The target is the substrate-binding protein of an arginine ABC transporter from Legionella. Proteins of this family capture a nutrient and pass it to a membrane transporter.

Target sequence: MRKIILFLTVLLLSPLHAQTINIGILPYNPPFEMEADQKNHFFGFEIDIMMELCKRMQTDCHYIPLTFAEIFTKLLTNEIDLGLGSISITEQRRINYLFSLPYMKSTGQFITNIDSQIHGIDDIRNKRVGSVEGSLFKALVLEKFNDEVVIIEYPTLSEVFQALADGKIDIVITDGGAAKYWVVSNSHLFKLVGNEIPIGIGYGIMANKKHKELIETINKLLLDIEADGSYLKIYKRYFG

The starting design is an 80-residue minibinder: MIDIEELKERAEAVRDKLREYIDDDDDDDDDDDIREALQYAYMYVWLYLDQDGIESVGSWFIDDFDEQLTTVEEALEALS

Here is the predicted structure of the unmutated complex.
């Protein structure tokens, strides 16, 4: 009897094995994802949202730094379970991927150096516009300007801003939330040009189509964090 | 010309009605696709109404938002 009780006690005290979720992220996409001084430690708006979701799911979440293009390919090959990086939900992307409910407005916003002679949308004509490869911004810029601009794509947001600093491009188009964050945080270095341009129906957590149950759980939790005020606390930390 | 205050009042009514459908999670007779569409519509309206406000975007977006809101209003009427 004592040996059976001890055996059952050991089984009951065995740690619950939390499922590990592998999440592809951008290592530099402020204020959505940023790397801390400690290597492979990430923070930002989307990281804090995902951390709250993982806490409520009681899931061990592992963040894997990738390029934007790599997130898409590694979701299809199941090397990652989720993708996160201000990813706009579009009908075209929904053909091959699942998305969570939108957790933030998805917009494009032009941003450049404060001393630039670009003051409005009409000044962008015949300029060099930089954007991240695989984003919707190339198509957005072509729709607005047709062949009146030169679009130059870079694998990472760091390379886009470096190109702006090096004078290889005249203006950047990036996520509206990122552009506003940069201007507020660096009000003497950058300026916005024009208004936000809606793109897609919002930012969503992206998944392989096989992860329907995981996305349904995430959606319920997104509604819960909106309703209990946790979302707005996280949002205000980065945007307000 | 769209009246922004009227648009906000419509959006508030739509958001509140959508939330009522979403919070009724014990109703198992709903189609999974319909439930997902209502959740998306709720988050879409909430993000533009409550997060930053409708007037934070350009005037051409106001026409698109009015059209989307009309579509949601018609869908809600059909469900009632």
């Amino acid at each position: 009897m004592r040996k059976i009780i001890l055996f059952l006690t050991v089984l009951l005290l065995s740690p619950l094995h939390a499922q590990t979720i592998n999440i592809g992220i951008l290592p530099y996409n402020p204020p959505f994802e940023m790397e801390a001084d400690q290597k492979n430690h990430f923070f930002g708006f989307e990281i804090d949202i995902m951390m709250e979701l993982c806490k409520r799911m009681q899931t061990d979440c592992h963040y894997i730094p990738l390029t934007f293009a790599e997130i898409f390919t590694k979701l299809l090959t199941n090397e990652i379970d989720l993708g996160l990086g201000s990813i706009s939900i579009t009908e075209q992307r929904r053909i091959n991927y699942l998305f969570s409910l939108p957790y933030m407005k998805s917009t494009g916003q032009f941003i450049t150096n404060i001393d630039s002679q670009i003051h409005g949308i009409d000044d962008i004509r015949n300029k060099r516009v930089g954007s991240v490869e695989g984003s919707l911004f190339k198509a957005l810029v072509l729709e607005k300007f047709n062949d009146e601009v030169v679009i130059i794509e870079y694998p990472t947001l760091s390379e886009v801003f470096q190109a702006l600093a090096d004078g290889k491009i005249d203006i950047v188009i990036t996520d509206g939330g990122a552009a506003k964050y940069w201007v507020v945080s660096n009000s003497h270095l950058f300026k916005l040009v024009g208004n936000e341009i809606p793109i897609g129906i919002g930012y969503g957590i992206m998944a392989n189509k096989k992860h329907k149950e995981l996305i349904e759980t995430i959606n319920k939790l997104l509604l819960d964090i909106e309703a209990d005020g946790s979302y707005l606390k996280i949002y205000k930390r980065y945007f307000g | 010309m769209i009246d922004i205050e009227e648009l906000k009042e419509r959006a508030e009514a739509v958001r509140d009605k959508l939330r009522e459908y979403i919070d009724d999670d014990d109703d198992d007779d709903d189609d999974d696709d319909i439930r997902e569409a209502l959740q998306y519509a709720y988050m879409y309206v909430w993000l533009y109404l409550d997060q930053d406000g409708i007037e934070s975007v350009g005037s051409w977006f106001i026409d698109d938002f009015d059209e989307q809101l009309t579509t949601v209003e018609e869908a809600l009427e059909a469900l009632s």

The site on the target combines a loop running from Phe99 to Lys105, a helical face bearing Leu223, Glu226, Tyr231, Leu232 and Tyr235, and a second loop around Pro198. The binder meets it mainly with its second helix, the following loop and its third helix. Throughout, residues numbered above 80 belong to the target and the rest to the binder. All structures and outcomes here are computed predictions, untested by experiment.

## Candidate 1: Q51P

Q51P, in the loop after the binder's second helix, is predicted to strengthen binding. Gln51 hydrogen-bonds to the target's Tyr231 and rests against Tyr235, whereas proline lies against both rings. Nearby, Asp52 trades its salt bridge with Lys105 for closer contact with Tyr235. Proline often sits well on aromatic rings and stiffens a loop, which may outweigh the lost polar bonds. The swap enters the working design.

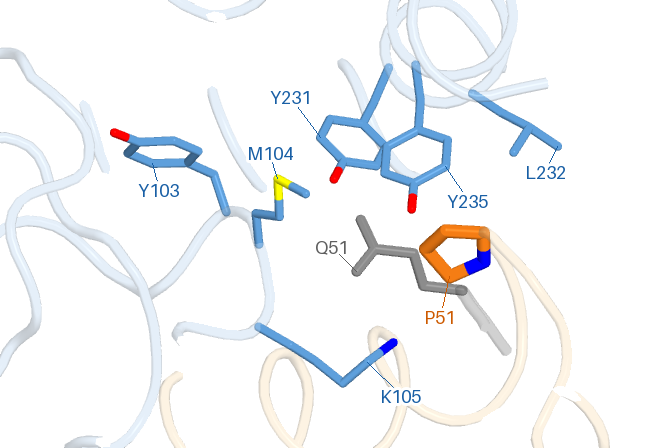
Q51P near the target's Tyr231 and Tyr235, with the old side chain in gray, the new one in orange and target residues in blue. These views use one predicted model apiece and draw its polar contacts as dashes; only those that persist from model to model count as bonds in the text.

## Candidate 2: M43E

M43E is predicted to impair binding severely. Met43, in the second helix, nestles among the target's Leu101, Pro102 and Leu223. With glutamate, no reliable bound arrangement emerges. The swap probably both sacrifices methionine's fit and forces a charge into a greasy patch. Met43 stays.

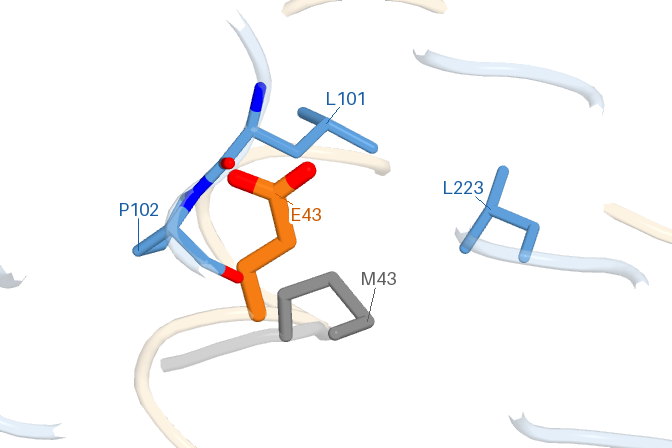
M43E laid onto the earlier design's pose, beside the target's Leu101, Pro102 and Leu223.

## Candidate 3: F61W

In the third helix, F61W is predicted to leave binding about the same. Phe61 touches the target's Thr107, Glu196 and Pro198. Tryptophan exchanges Glu196 for Lys105, while the binder's Tyr44 reaches Ile201. Either ring seems adequate here, and the working design keeps phenylalanine.

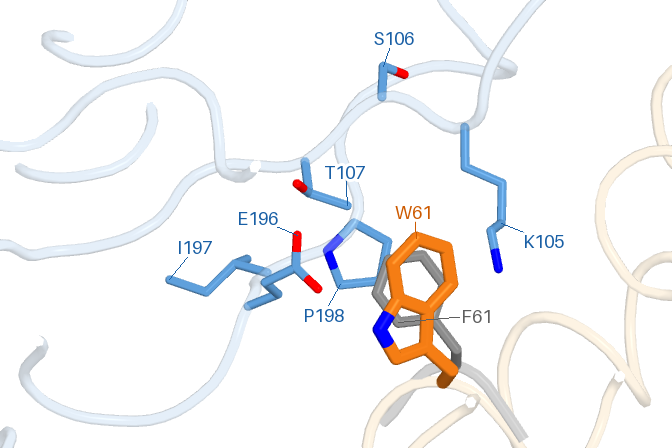
F61W with the target's Lys105, Thr107, Glu196 and Pro198.

## Candidate 4: Y40K

The Y40K candidate is predicted to bind more weakly. Tyr40, in the second helix, hydrogen-bonds to the target backbone at Phe99 and Ser100 and touches Leu101, Pro102 and Ile201. Lysine retains only Leu101 and brings a positive charge close to Arg94. Repulsion between the two is a likely cause, and the swap is dropped.

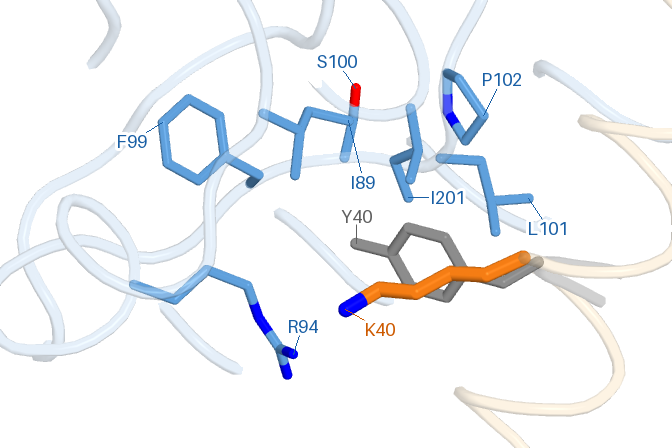
Y40K with the target's Arg94, Phe99, Ser100, Leu101 and Pro102.

## Candidate 5: L47Y

L47Y is predicted to diminish binding sharply. Leu47, in the second helix, fits against the target's Pro102, Tyr103 and Met104, and its backbone hydrogen-bonds to Lys105. Tyrosine keeps that packing, reaches Tyr231 and bonds to the backbone of Pro102 and Tyr103, but the Lys105 bond disappears. The additions do not compensate, perhaps because the space is shaped for leucine, which is retained.

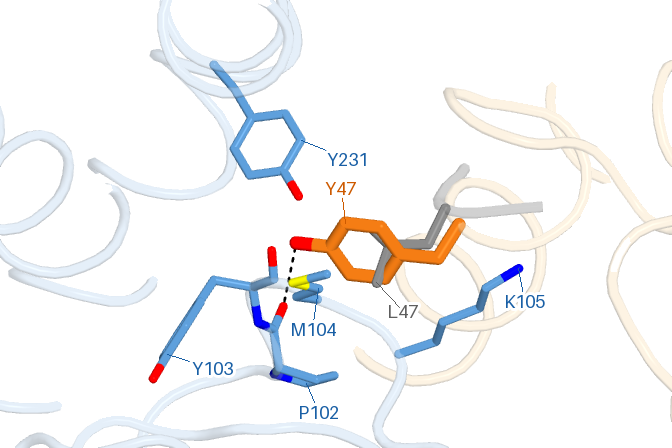
L47Y with the target's Pro102 through Lys105 and Tyr231.

## Candidate 6: D50V

At the end of the second helix, D50V is predicted to boost binding. Asp50 only grazes the target's Leu232, whereas valine settles against it, and the binder's Met43 gains contact with Glu226. A nonpolar side chain plausibly suits this leucine better than a carboxylate that prefers water. Val50 joins Pro51 in the working design.

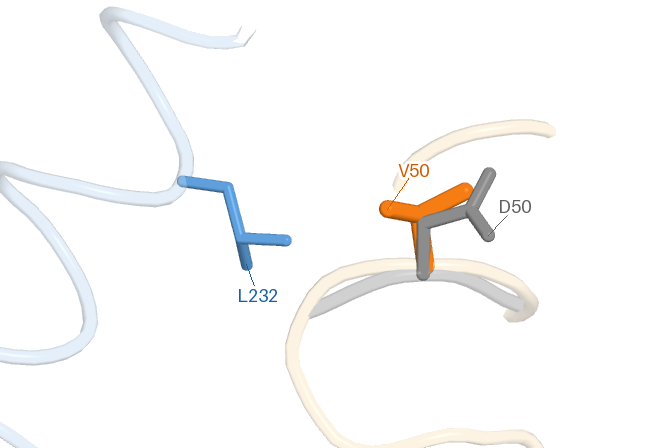
D50V beside the target's Leu232.

## Candidate 7: L47W

L47W is predicted to be very harmful to binding. Tryptophan reaches the target's Lys105 and Tyr231 but gives up leucine's contact with Pro102 and the backbone bond to Lys105. Further along, the binder's Tyr40 loses its bonds to Phe99 and Ser100. The bulky ring may shift the helix's seating, despite some new contacts elsewhere. Leu47 stays.

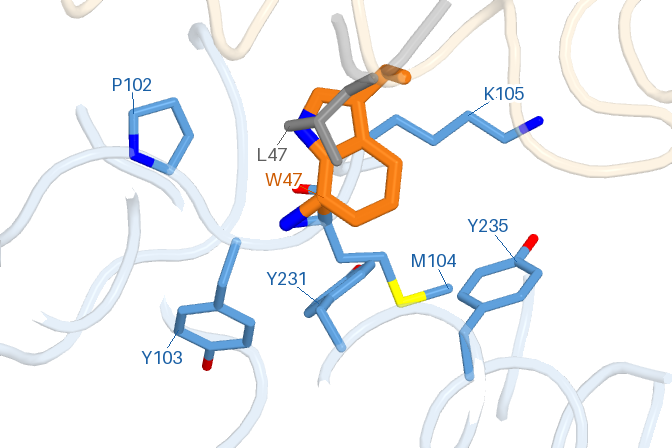
L47W with the target's Pro102 through Lys105, Tyr231 and Tyr235.

## Candidate 8: V57D

V57D, in the binder loop before the third helix, is predicted to be harmless but no help. Val57 just brushes the target's Lys105, and aspartate makes no lasting contact. The position seems too peripheral for the added charge to matter, and the working design is unchanged.

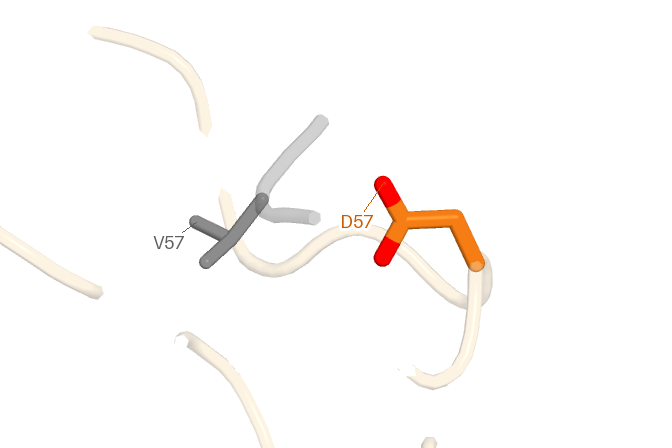
V57D with the old binder laid onto the new pose and no target residue close enough to draw.

## Candidate 9: Y42R

Y42R is predicted to weaken binding. Tyr42, in the second helix, lies against the target's Leu223 and Glu226 and hydrogen-bonds to the latter. Arginine still touches Leu223, bonds to its backbone and forms a salt bridge with Glu226, but the binder's Trp46 loses its own bond to that glutamate. The charge pair apparently cannot replace a ring that both covers and bonds, so tyrosine remains.

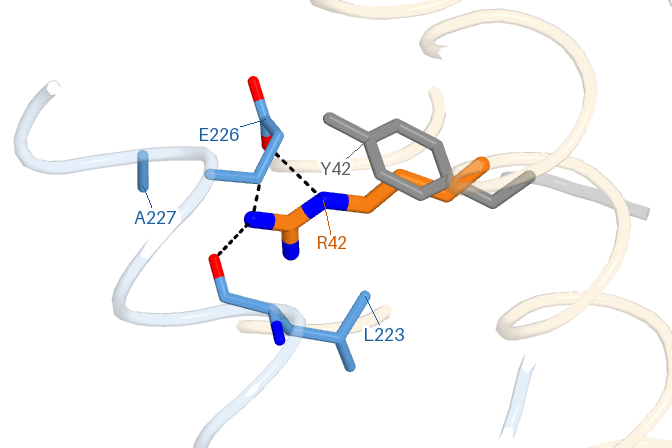
Y42R with the target's Leu223 and Glu226.

## Candidate 10: L47F

With L47F, the binder is predicted to bind more weakly. Phenylalanine preserves the packing against the target's Pro102, Tyr103 and Met104 and touches Lys105, but the backbone bond to Lys105 is lost. The binder's Met43 also leaves Leu223 and Glu226. This smaller ring costs less than tyrosine or tryptophan, yet still seems to disturb the fit. It is not kept.

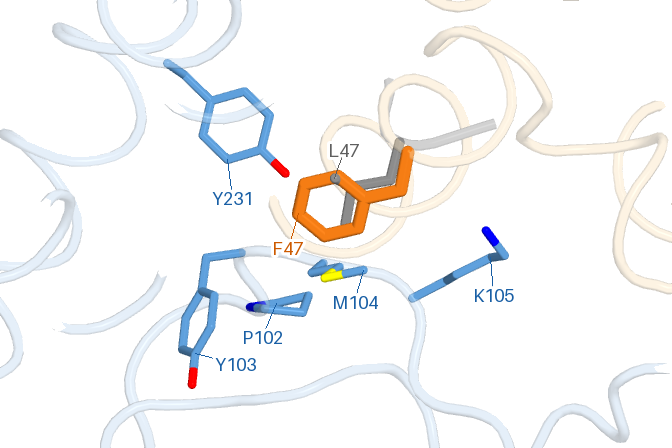
L47F with the target's Pro102 through Lys105 and Tyr231.

## Candidate 11: Y42L

Y42L is predicted to weaken binding greatly. Leucine keeps tyrosine's contact with the target's Leu223 but neither touches nor bonds to Glu226, and the binder's Asp52 parts from Tyr235. Arginine, which still engages Glu226, costs less, suggesting that this position needs a polar partner for the glutamate as well as nonpolar surface. Tyr42 stays.

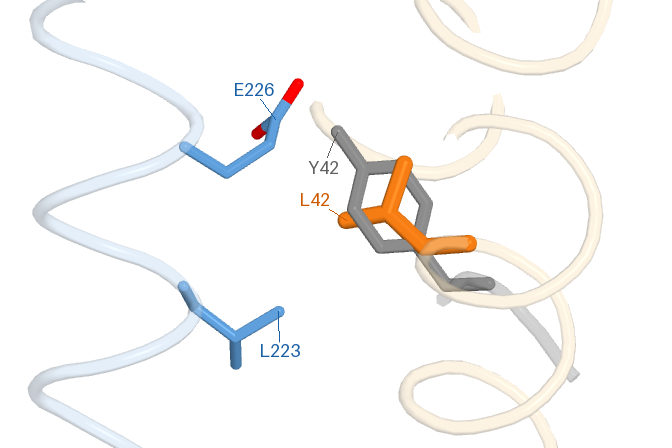
Y42L with the target's Leu223 and Glu226.

## Candidate 12: Q39N

Q39N, in the second helix, is predicted to impair binding. Gln39 spans the target's Leu101 and Leu223, while asparagine, one methylene shorter, reaches only Leu101. New bonds from the binder's Ser56 to Lys105 and Glu196 do not make up the difference. Reach probably matters more here than the shared amide, and glutamine is retained.

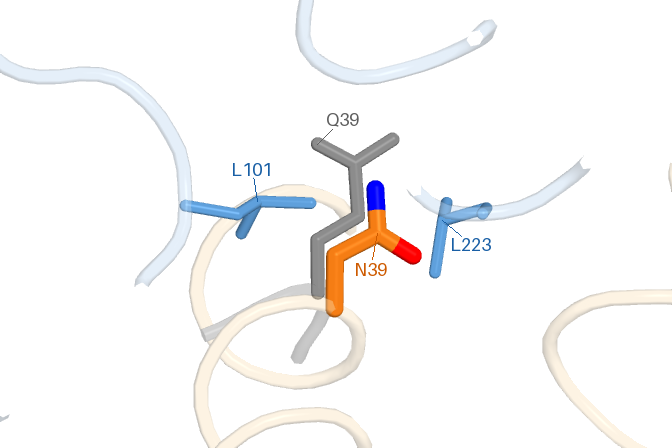
Q39N with the target's Leu101 and Leu223.

## Candidate 13: Y42P

Y42P is predicted to diminish binding drastically. No dependable placement on the target is found. Proline offers nothing like tyrosine's hydrogen bond to the target's Glu226, and, lacking a backbone NH, it may also distort the binder's main contact helix. The swap is set aside.

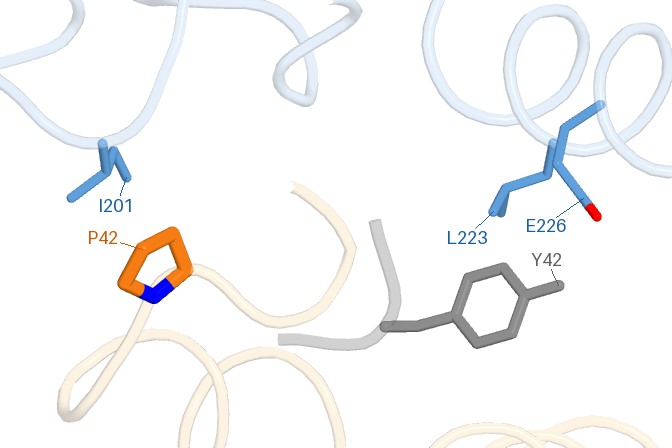
Y42P laid onto the earlier design's pose, with the target's Ile201, Leu223 and Glu226.

## Candidate 14: M43L

The M43L candidate is predicted to bind far more weakly. Leucine touches the same target residues as methionine: Leu101, Pro102, Leu223 and Glu226. These contacts do not explain the result, although the binder's Tyr40 loses its bond to Phe99 and Asp52 leaves Tyr235. A branched side chain may fit less well than slender, flexible methionine, which stays.

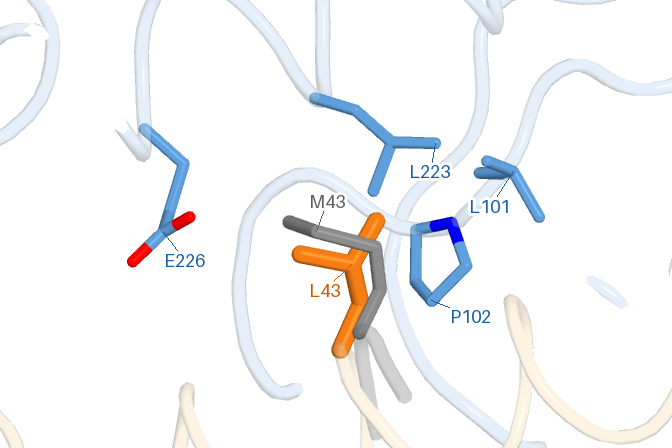
M43L with the target's Leu101, Pro102, Leu223 and Glu226.

## Candidate 15: Y40T

Y40T is predicted to improve binding. Threonine gives up tyrosine's bonds to the target backbone at Phe99 and Ser100 and only skims Leu101, Pro102 and Ile201. The contacts do not account for the gain. Possibly a small, neutral side chain lets the helix settle without the charge that lysine brings near Arg94. Thr40 is carried into the working design.

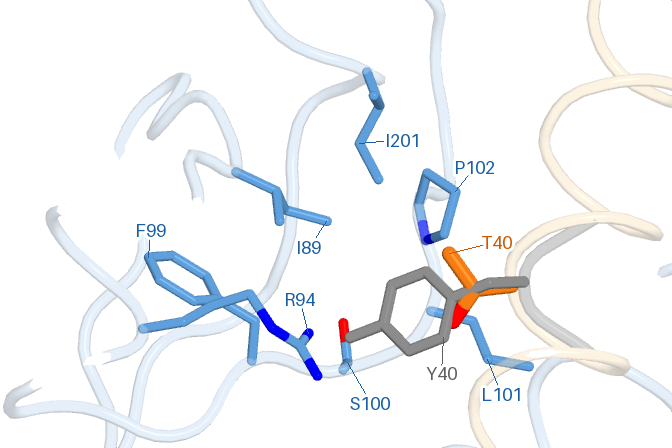
Y40T with the target's Arg94, Phe99 through Pro102 and Ile201.

## Candidate 16: I54F

In the loop after the second helix, I54F is predicted to be highly harmful to binding. Neither isoleucine nor phenylalanine stays in contact with the target, but the binder's Pro51 loses its hold on Leu232 and Tyr235. The effect is probably indirect, with the larger ring reshaping the loop. Ile54 remains.

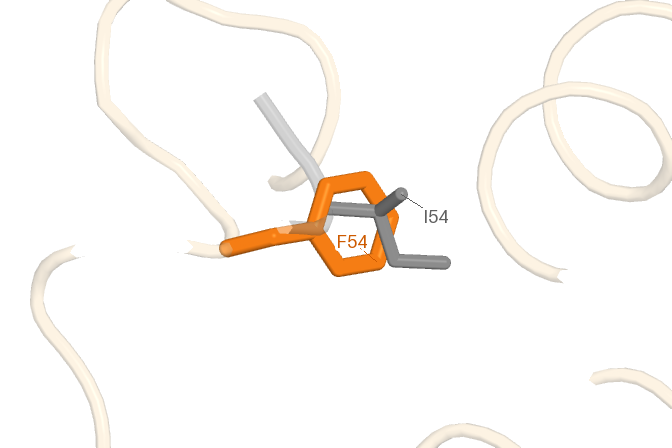
I54F, with no target residue close enough to draw.

## Candidate 17: Y44H

Y44H is predicted to impair binding strongly. Tyr44, in the second helix, leans against the target's Ile201, which histidine scarcely reaches. The binder's Val50 also moves from Leu232 to Tyr235, and Met43 leaves Glu226. The smaller, more polar ring may give this side of the helix too little support, and it is not adopted.

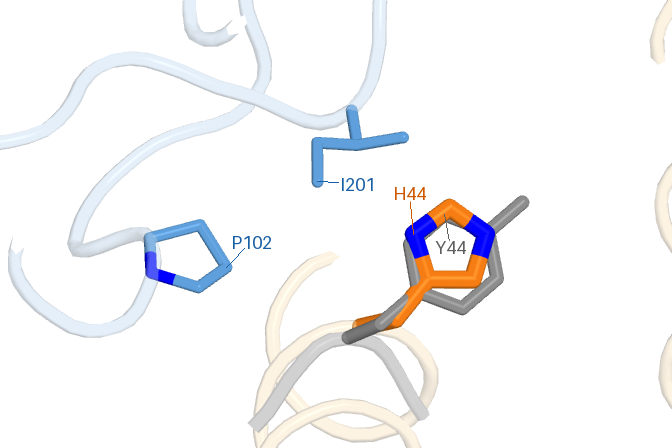
Y44H with the target's Pro102 and Ile201.

## Candidate 18: L47V

L47V is predicted to diminish binding steeply. Valine touches the target's Tyr103, Met104 and Lys105 but misses Pro102, and leucine's backbone bond to Lys105 is lost, as with every replacement here. Since both larger and smaller side chains do worse, the position appears to need leucine's particular length and shape. Leu47 is kept.

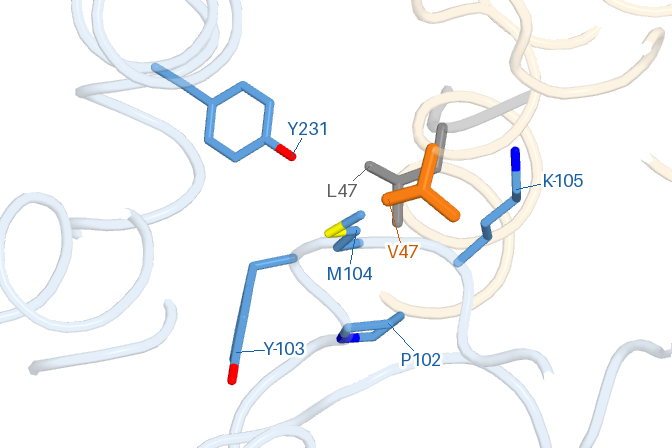
L47V with the target's Pro102 through Lys105 and Tyr231.

## What the target wants

The best design is candidate 15, which carries Q51P, D50V and Y40T. It has a confidently modelled interface and is predicted to bind far more tightly than the starting design.

Final sequence: MIDIEELKERAEAVRDKLREYIDDDDDDDDDDDIREALQTAYMYVWLYLVPDGIESVGSWFIDDFDEQLTTVEEALEALS

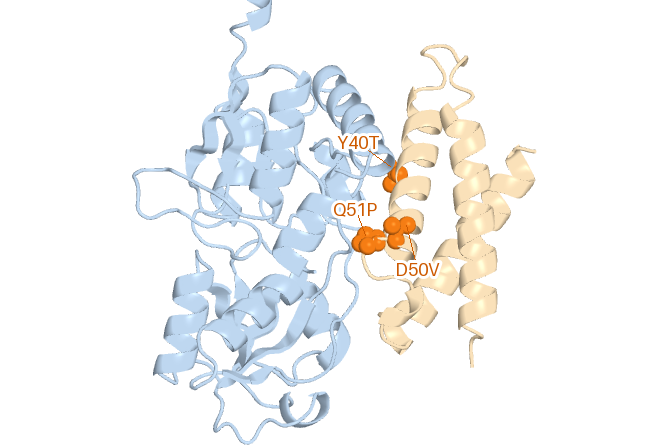
The final complex, with the target in pale blue, the binder in pale orange and side chains that differ from the start as orange spheres.

The predictions favor a binder helix whose central side chains closely match the target's shape: flexible Met43 among Leu101, Pro102 and Leu223, and Leu47 against Pro102, Tyr103 and Met104. Flanking them, Gln39 needs the length to reach Leu223, Tyr42 a ring with a hydrogen bond for Glu226, and Tyr44 enough bulk to meet Ile201. The binder's Trp46 and Arg19 also engage Glu226, though neither was varied.

Toward the helix's end, the predictions favor compact nonpolar residues, Val50 and Pro51, against the target's Leu232 and Tyr235. Position 40 does best with small, neutral threonine, while position 61 accepts phenylalanine or tryptophan and position 57 tolerates a charge.

They disfavor acidic or branched replacements for Met43, rings or valine at position 47, lysine near the target's Arg94, proline at position 42 and added bulk at Ile54. Extra hydrogen bonds or salt bridges are not expected to repay a poorer fit at the center of this site.